Designing a minibinder against ribosomal protein uL29

A phenylalanine, set among the arginines and lysines of a helix, offers a flat, nonpolar ring on an otherwise highly charged stretch of protein. It belongs to the target, large ribosomal subunit protein uL29 from Gluconacetobacter diazotrophicus.

The target sequence is: MAKATKPADLRAKTAEELEALLIDLKREQFNLRFQRATGQNEGQARVRTVRREIARVKTIASQALKKNAVGAGAPAAKS

The starting design, an 80-residue minibinder, is: GARLLRFIKEATEASRALMARYPRISAGTERLQRDLDRKVAEIERLDVDSAEAVDKMFEALDMIDRLMMSITRDRERQHQ

Predicted starting complex, target first:
Amino acid sequence: MAKATKPADLRAKTAEELEALLIDLKREQFNLRFQRATGQNEGQARVRTVRREIARVKTIASQALKKNAVGAGAPAAKS
Amino acid sequence: GARLLRFIKEATEASRALMARYPRISAGTERLQRDLDRKVAEIERLDVDSAEAVDKMFEALDMIDRLMMSITRDRERQHQ
């Protein structure tokens, strides 16, 4: 999946696409943390960016699920 | 689900191997690692495609991040 950072691109994605993106971001987050833990300091500015991207994706995914669940009365997804 | 669980297990093992390489891992870091192991065991008992399992998998990913930050803090204290 492309690493889309603009909110409009994220809102165009399905819930499944947003989840896949979130997983990819979490993989990158782990890789950056692992590099740091082994003594490599590269990519520390990217760490903050990835953290913000994760938060944005979670928010938009939660909003998309609420829109789909309106009128059904029983949202199941965690936000 | 199964691919995410596999990643979580791989990341947990990598974290444990890294902790084993460092001589002075804090008790707090060891507690985080035990909590993570417990969470992984909970997930393994669930249907990996269930909503509960997916929720716990994302919780485990957050725990891994906290563990990695704690390992880094322990290592930097030893080298500073």

That residue is the target's Phe30, and the binder starts with its first and third helices lying against it. All structures and binding outcomes here are computed predictions, and none comes from an experiment. Each round makes one or more substitutions in the running best, which is initially the starting design.

Round 1. The interaction made by the variant with Val54 to Ala, Asp62 to Phe and Arg75 to Lys is predicted to keep about the strength of the running best. Phe62 gives up the salt bridges to target Lys26 and Lys58, Lys75 rests against target Ala37 without arginine's hydrogen bond, and position 54 stays marginal. The binder shifts and its first helix reaches target Glu19, which may offset the losses. None of the substitutions is kept.

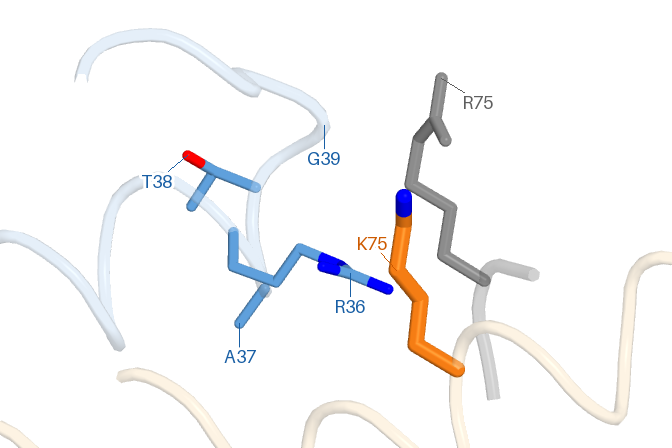
Binder Arg75 to Lys beside target Arg36 through Gly39, with the old side chain gray, the new one orange and the target's residues blue. These views use one predicted model apiece and draw its polar contacts as dashes; only those that persist from model to model count as bonds in the text.

Round 2. Once Phe58 to Tyr is in the sequence, affinity is expected to be about unchanged. On the third helix, phenylalanine meets target Glu19, Leu22 and Ile23, whereas tyrosine keeps only Leu22. Its added hydroxyl finds no hydrogen-bond partner on the target, and Phe58 stays.

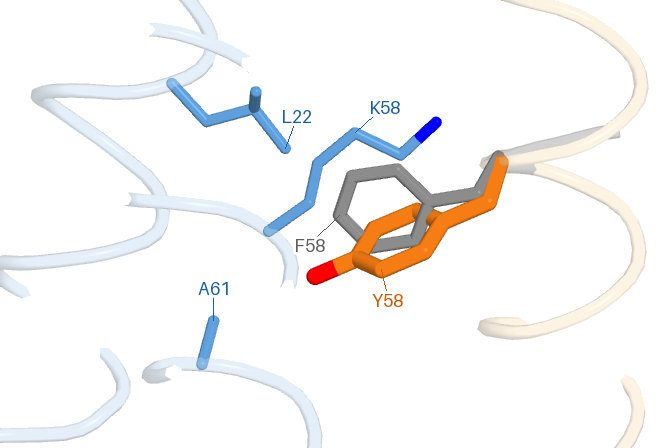
Binder Phe58 to Tyr near target Leu22, Lys58 and Ala61, with the old binder laid onto the new pose.

Round 3. Put simply, Ala11 to Tyr, Leu61 to Gln, Ile64 to Asn and Met68 to Leu are predicted to make this binder stick far less tightly. Tyr11 adds hydrogen bonds to the target backbone and Gln61 still meets target Lys26, but Asn64 only grazes target Phe30, Leu68 loses target Phe34, and the binder shifts. Plausibly, new hydrogen bonds cannot repay the loss of a snug nonpolar cover for those rings. The variant is dropped.

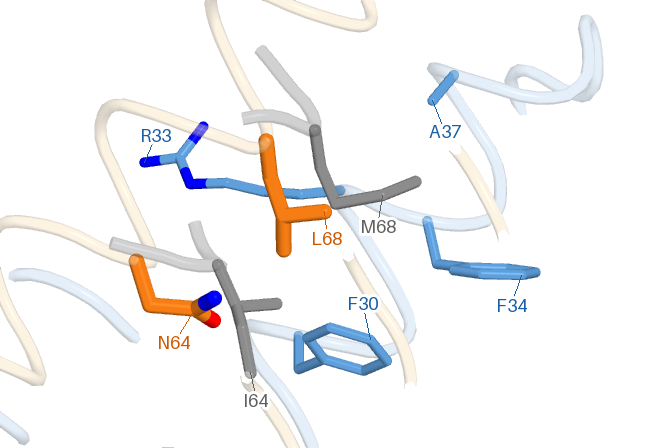
Binder Met68 to Leu and Ile64 to Asn beside target Phe30, Arg33, Phe34 and Ala37.

Round 4. For the Glu59 to Lys variant, the computed strength of binding persists. Neither side chain makes a lasting target contact from this third-helix position, which probably explains why reversing the charge matters so little. Glu59 stays.

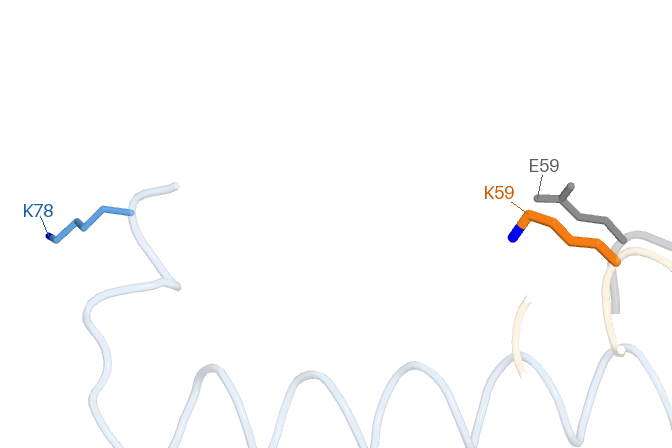
Binder Glu59 to Lys, shown with target Lys78.

Round 5. For Glu76 to Ser, the model expects binding to hold. Short, neutral serine loses the salt bridge to target Arg36, while the binder shifts and brings its Gly1 and Leu4 onto target Glu19. Either the bridge is worth little or the new contacts compensate. The starting design remains the running best.

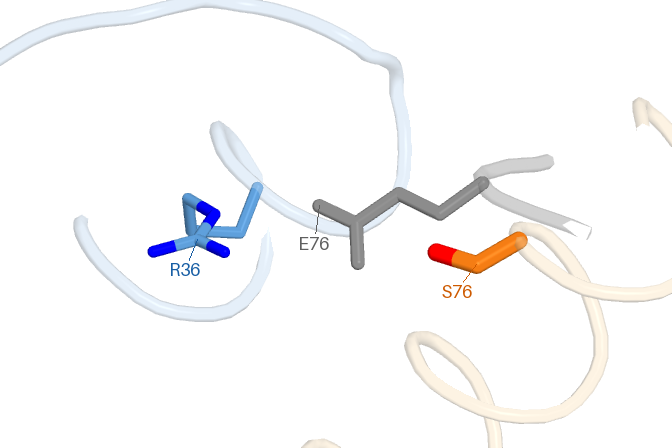
Binder Glu76 to Ser beside target Arg36.

Round 6. The interaction made by the variant with Phe7 to Gln, Tyr22 to Leu, Asp62 to Gln and Glu76 to Thr loses a great deal of predicted strength against the running best. The substitutions remove a ring lying on target Arg27 and Phe30, a hydrogen-bond donor to target Ala37, and the charges paired with target Lys26, Lys58 and Arg36. The variant cannot be placed reliably on the target, so no single loss can be blamed. It is discarded.

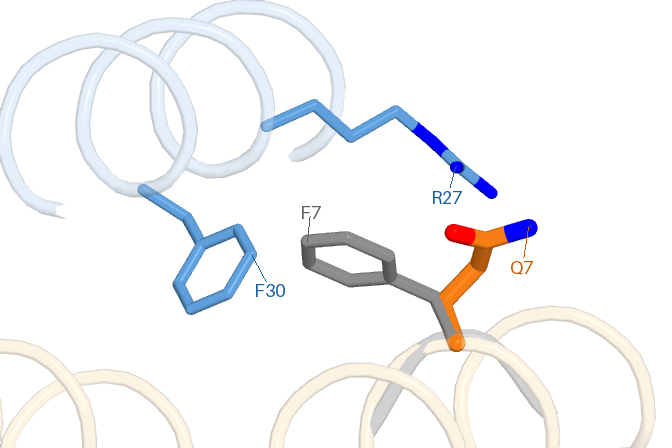
Binder Phe7 to Gln near target Arg27 and Phe30, with the variant laid onto the earlier design's pose.

Round 7. Once Arg75 to His is in the sequence, predicted affinity is higher. Near the end of the third helix, histidine hydrogen-bonds to the backbone of target Ala37, just as arginine does. The binder shifts, bringing Gly1 and Leu4 to target Glu19, while Phe7 leaves target Phe30 and gains target Ile23. Similar shifts bring no benefit in rounds 1 and 5, so the contacts do not fully explain the gain. This variant becomes the running best.

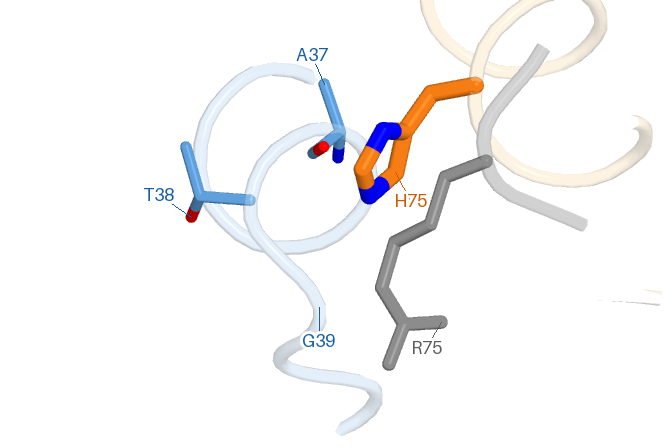
Binder Arg75 to His beside target Ala37, Thr38 and Gly39.

Round 8. Put simply, Ala11 to Met, Asp49 to Ala, Met68 to Trp and Thr72 to Trp make the modelled binder stick less tightly. Met11 still meets target Phe30, and Ala49, in a loop, keeps its backbone hydrogen bond to target Val70. Trp68 spreads toward target Lys26 and Gln29, Trp72 leaves target Arg36 and Ala37 for Arg33 and Phe34, and binder Tyr22 loses its hydrogen bond. Two bulky rings may be more than this patch can seat. Nothing is carried forward.

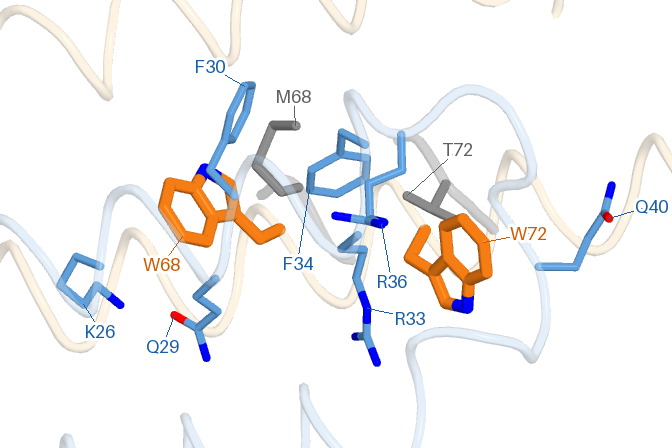
Binder Met68 to Trp and Thr72 to Trp among target Lys26, Gln29, Phe30, Arg33, Phe34 and Arg36.

Round 9. For the variant with Gly1 to Glu, Arg3 to Leu, Glu10 to Asp and Arg21 to His, the predicted strength of binding shrinks. Glu1 touches target Leu65 but puts a negative charge beside target Glu19. Asp10, one carbon shorter than glutamate, loses the salt bridge to target Arg27. Positions 3 and 21 hardly engage the target before or after, so the electrostatic changes are the likelier causes. The running best stands.

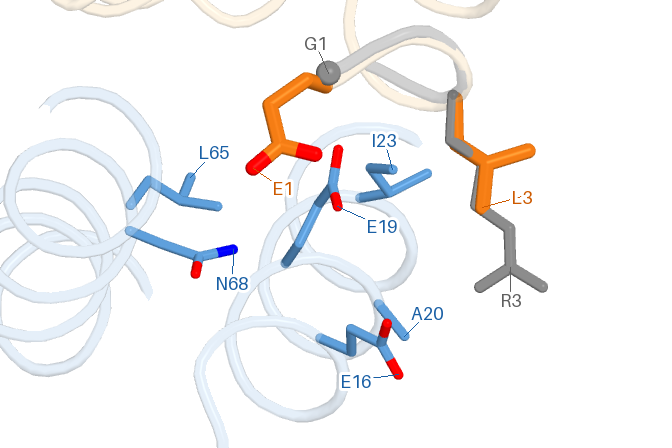
Binder Gly1 to Glu and Arg3 to Leu near target Glu16, Glu19, Ile23 and Leu65.

Round 10. For Arg3 to Pro, the model expects binding to hold. Both residues merely brush target Glu19 and Ile23. Proline is often tolerated in a helix's first turn, where its missing backbone NH is not needed for helical hydrogen bonds. The substitution is not adopted in this round.

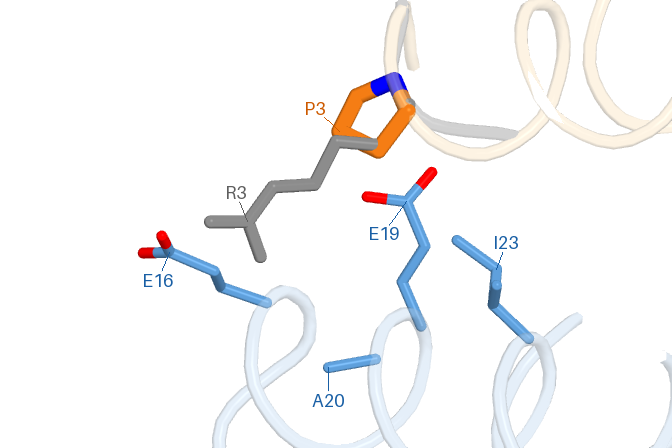
Binder Arg3 to Pro near target Glu16, Glu19, Ala20 and Ile23.

Round 11. The interaction made by the Gln33 to Met variant keeps roughly the computed strength of the running best. This position lies on the binder's second helix, and neither side chain has a steady partner on the target. The running best is unchanged.

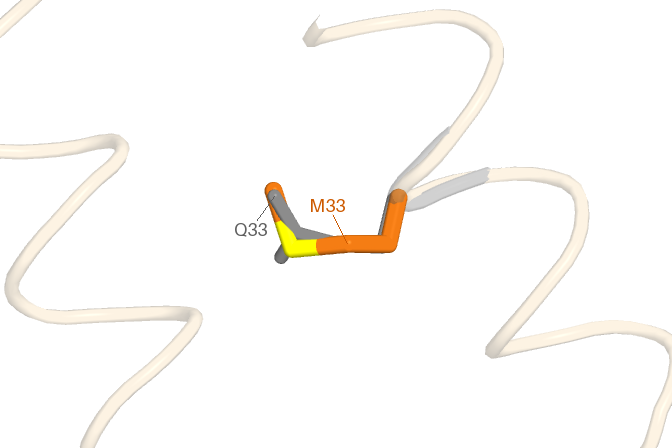
Binder Gln33 to Met, with no target residue close enough to be drawn.

Round 12. Once Arg3 to Pro, Gln33 to Met and Thr72 to Ile are in the sequence, affinity is predicted to be higher. Ile72 keeps threonine's contacts with target Arg36 and Ala37 and adds target Arg33. Arginine has a hydrocarbon stem beneath its charged tip, which a nonpolar neighbour can lie against. The other two substitutions are each neutral alone, so Ile72 is the likely contributor, although a joint effect remains possible. All three are carried forward.

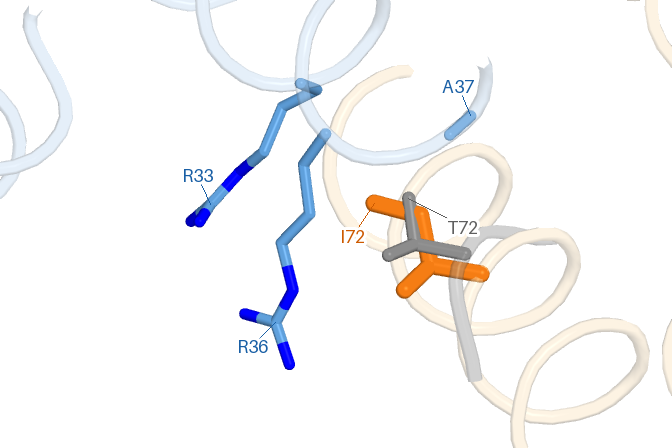
Binder Thr72 to Ile beside target Arg33, Arg36 and Ala37.

Round 13. Put simply, Gly1 to Pro, Ser15 to Ala, Ala51 to Val and Ile72 to Val are expected to make this binder stick more tightly. Val51, early in the third helix, settles against target Lys66 and Val70, where alanine scarcely reaches the surface. Val72 keeps isoleucine's partners, and position 15 still only skims target Phe30. Pro1 loses the backbone hydrogen bond to target Glu19, but binder Leu4 gains one, and His75 engages target Ala37 more fully. The added packing may explain the gain, though no substitution is isolated. All four enter the running best.

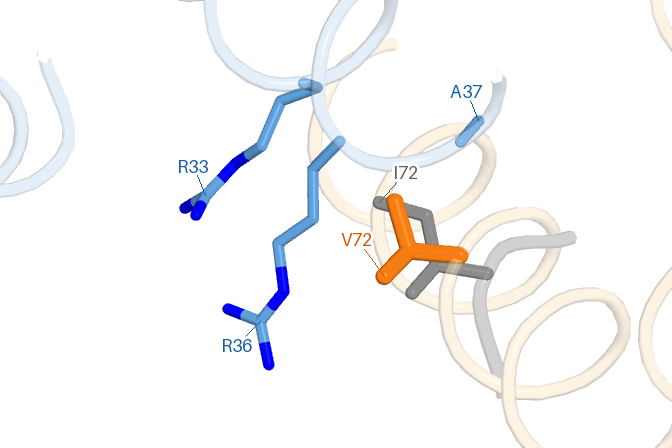
Binder Ile72 to Val beside target Arg33, Arg36 and Ala37.

Round 14. For the variant with Ala11 to Met, Leu61 to Ala, Asp62 to Glu and Met69 to Glu, the modelled strength of binding shrinks. Met11 stays on target Phe30, Glu62 keeps the salt bridge to target Lys58, and Glu69 adds one to target Arg33. Ala61, however, is too short to fill leucine's place against target Leu22 and Lys26. The lost packing may outweigh the extra charge pairing, and the variant is set aside.

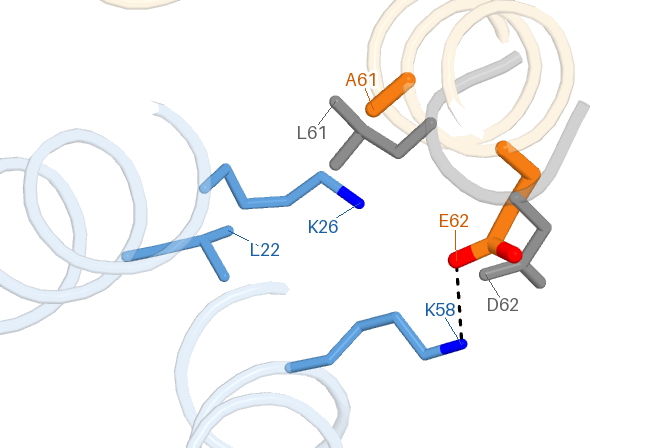
Binder Leu61 to Ala and Asp62 to Glu beside target Leu22, Lys26 and Lys58.

Round 15. For Ala11 to Leu, Val51 to Ala and Val72 to Tyr, the model expects binding to fall steeply. Leu11 still touches target Phe30, but Ala51 gives up the packing against target Lys66 and Val70, and Tyr72 keeps only target Ala37. Binder Leu4 and Leu61 also lose target Ile23 and Leu22, respectively. The fit seems to loosen at both ends of the third helix, and none of these substitutions is kept.

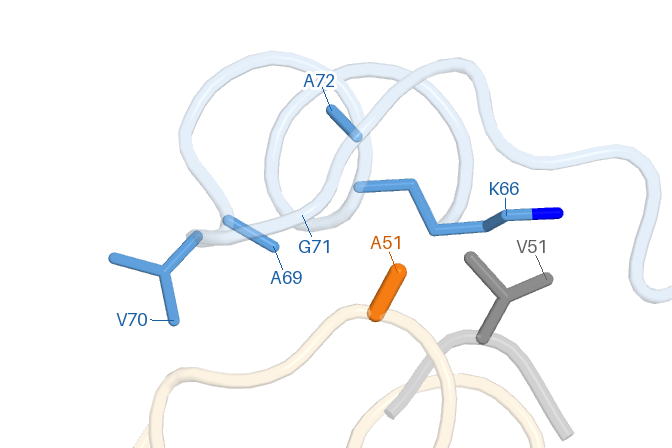
Binder Val51 to Ala near target Lys66, Ala69, Val70 and Ala72.

Round 16. The interaction made by the variant with Phe7 to Val, Asp62 to Glu and Glu76 to Trp is predicted to be far weaker than that of the running best. Val7 reaches target Ile23 and Arg27 but no longer Lys26, and binder Leu4, Ala14 and Leu61 lose nonpolar contacts. Glu62 pairs with target Lys26 as well as Lys58, while Trp76 trades the salt bridge to target Arg36 for a backbone hydrogen bond and contact with target Gly39. Since round 5 tolerates losing that bridge, the missing ring at position 7 is a reasonable suspect, though tryptophan's bulk could also matter. The variant is dropped.

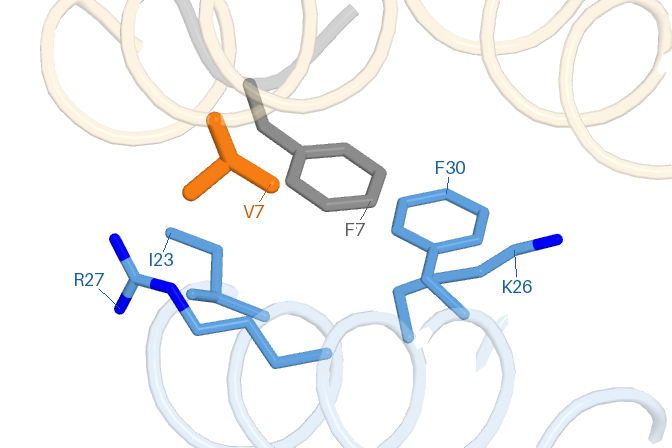
Binder Phe7 to Val beside target Ile23, Lys26, Arg27 and Phe30.

Round 17. Once Leu4 to Tyr, Phe7 to Pro and Leu18 to Lys are in the sequence, expected affinity is far lower. In the running best, Leu4 and Phe7 share target Ile23, and Leu18 covers target Phe34. Proline this deep in the first helix may distort it, and lysine brings charge to a nonpolar contact, but without a trustworthy bound structure these remain guesses. The running best stands.

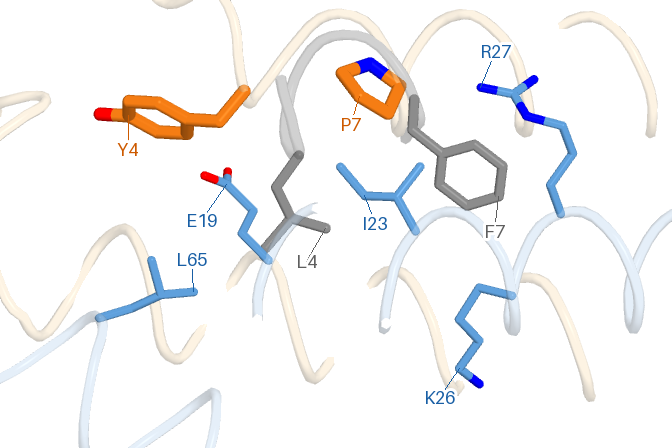
Binder Leu4 to Tyr and Phe7 to Pro near target Glu19, Ile23, Lys26 and Arg27, with the variant laid onto the earlier design's pose.

The best design overall comes from round 13, and its predicted binding is far stronger than the starting design's. It carries Gly1 to Pro, Arg3 to Pro, Ser15 to Ala, Gln33 to Met, Ala51 to Val, Thr72 to Val and Arg75 to His.

Its sequence is: PAPLLRFIKEATEAARALMARYPRISAGTERLMRDLDRKVAEIERLDVDSVEAVDKMFEALDMIDRLMMSIVRDHERQHQ

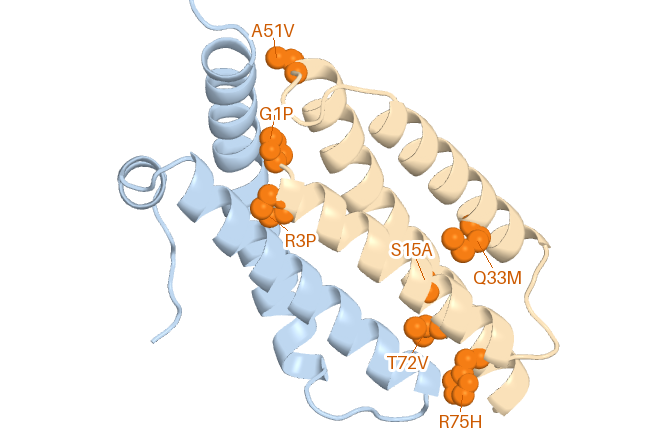
The whole final complex, with the target pale blue, the binder pale orange and the side chains that differ from the start as orange spheres.

For this target, the predictions favor a nonpolar face built from the binder's first and third helices. Binder Leu4, Phe7, Phe58 and Leu61 cover the region around target Leu22, Ile23 and Lys26, while Ala11, Ala14, Leu18, Ile64 and Met68 surround target Phe30 and Phe34. They also favor valine at binder position 51, valine or isoleucine at 72, and histidine at 75, which joins binder Tyr22 in hydrogen-bonding to the backbone of target Ala37. Acidic binder residues at 10, 55, 62, 65 and 76 pair with the target's lysines and arginines, although those at 62 and 76 each appear dispensable in the starting design.

The predictions disfavor variants that shrink binder Phe7 or Leu61, make the nonpolar face polar, enlarge Ala11, put large aromatic rings at 68 or 72, or place an acid beside target Glu19. Proline appears acceptable at the start of the first helix but risky deeper in. These warnings all come from substitutions made in groups, so each is an inference about which change does the harm.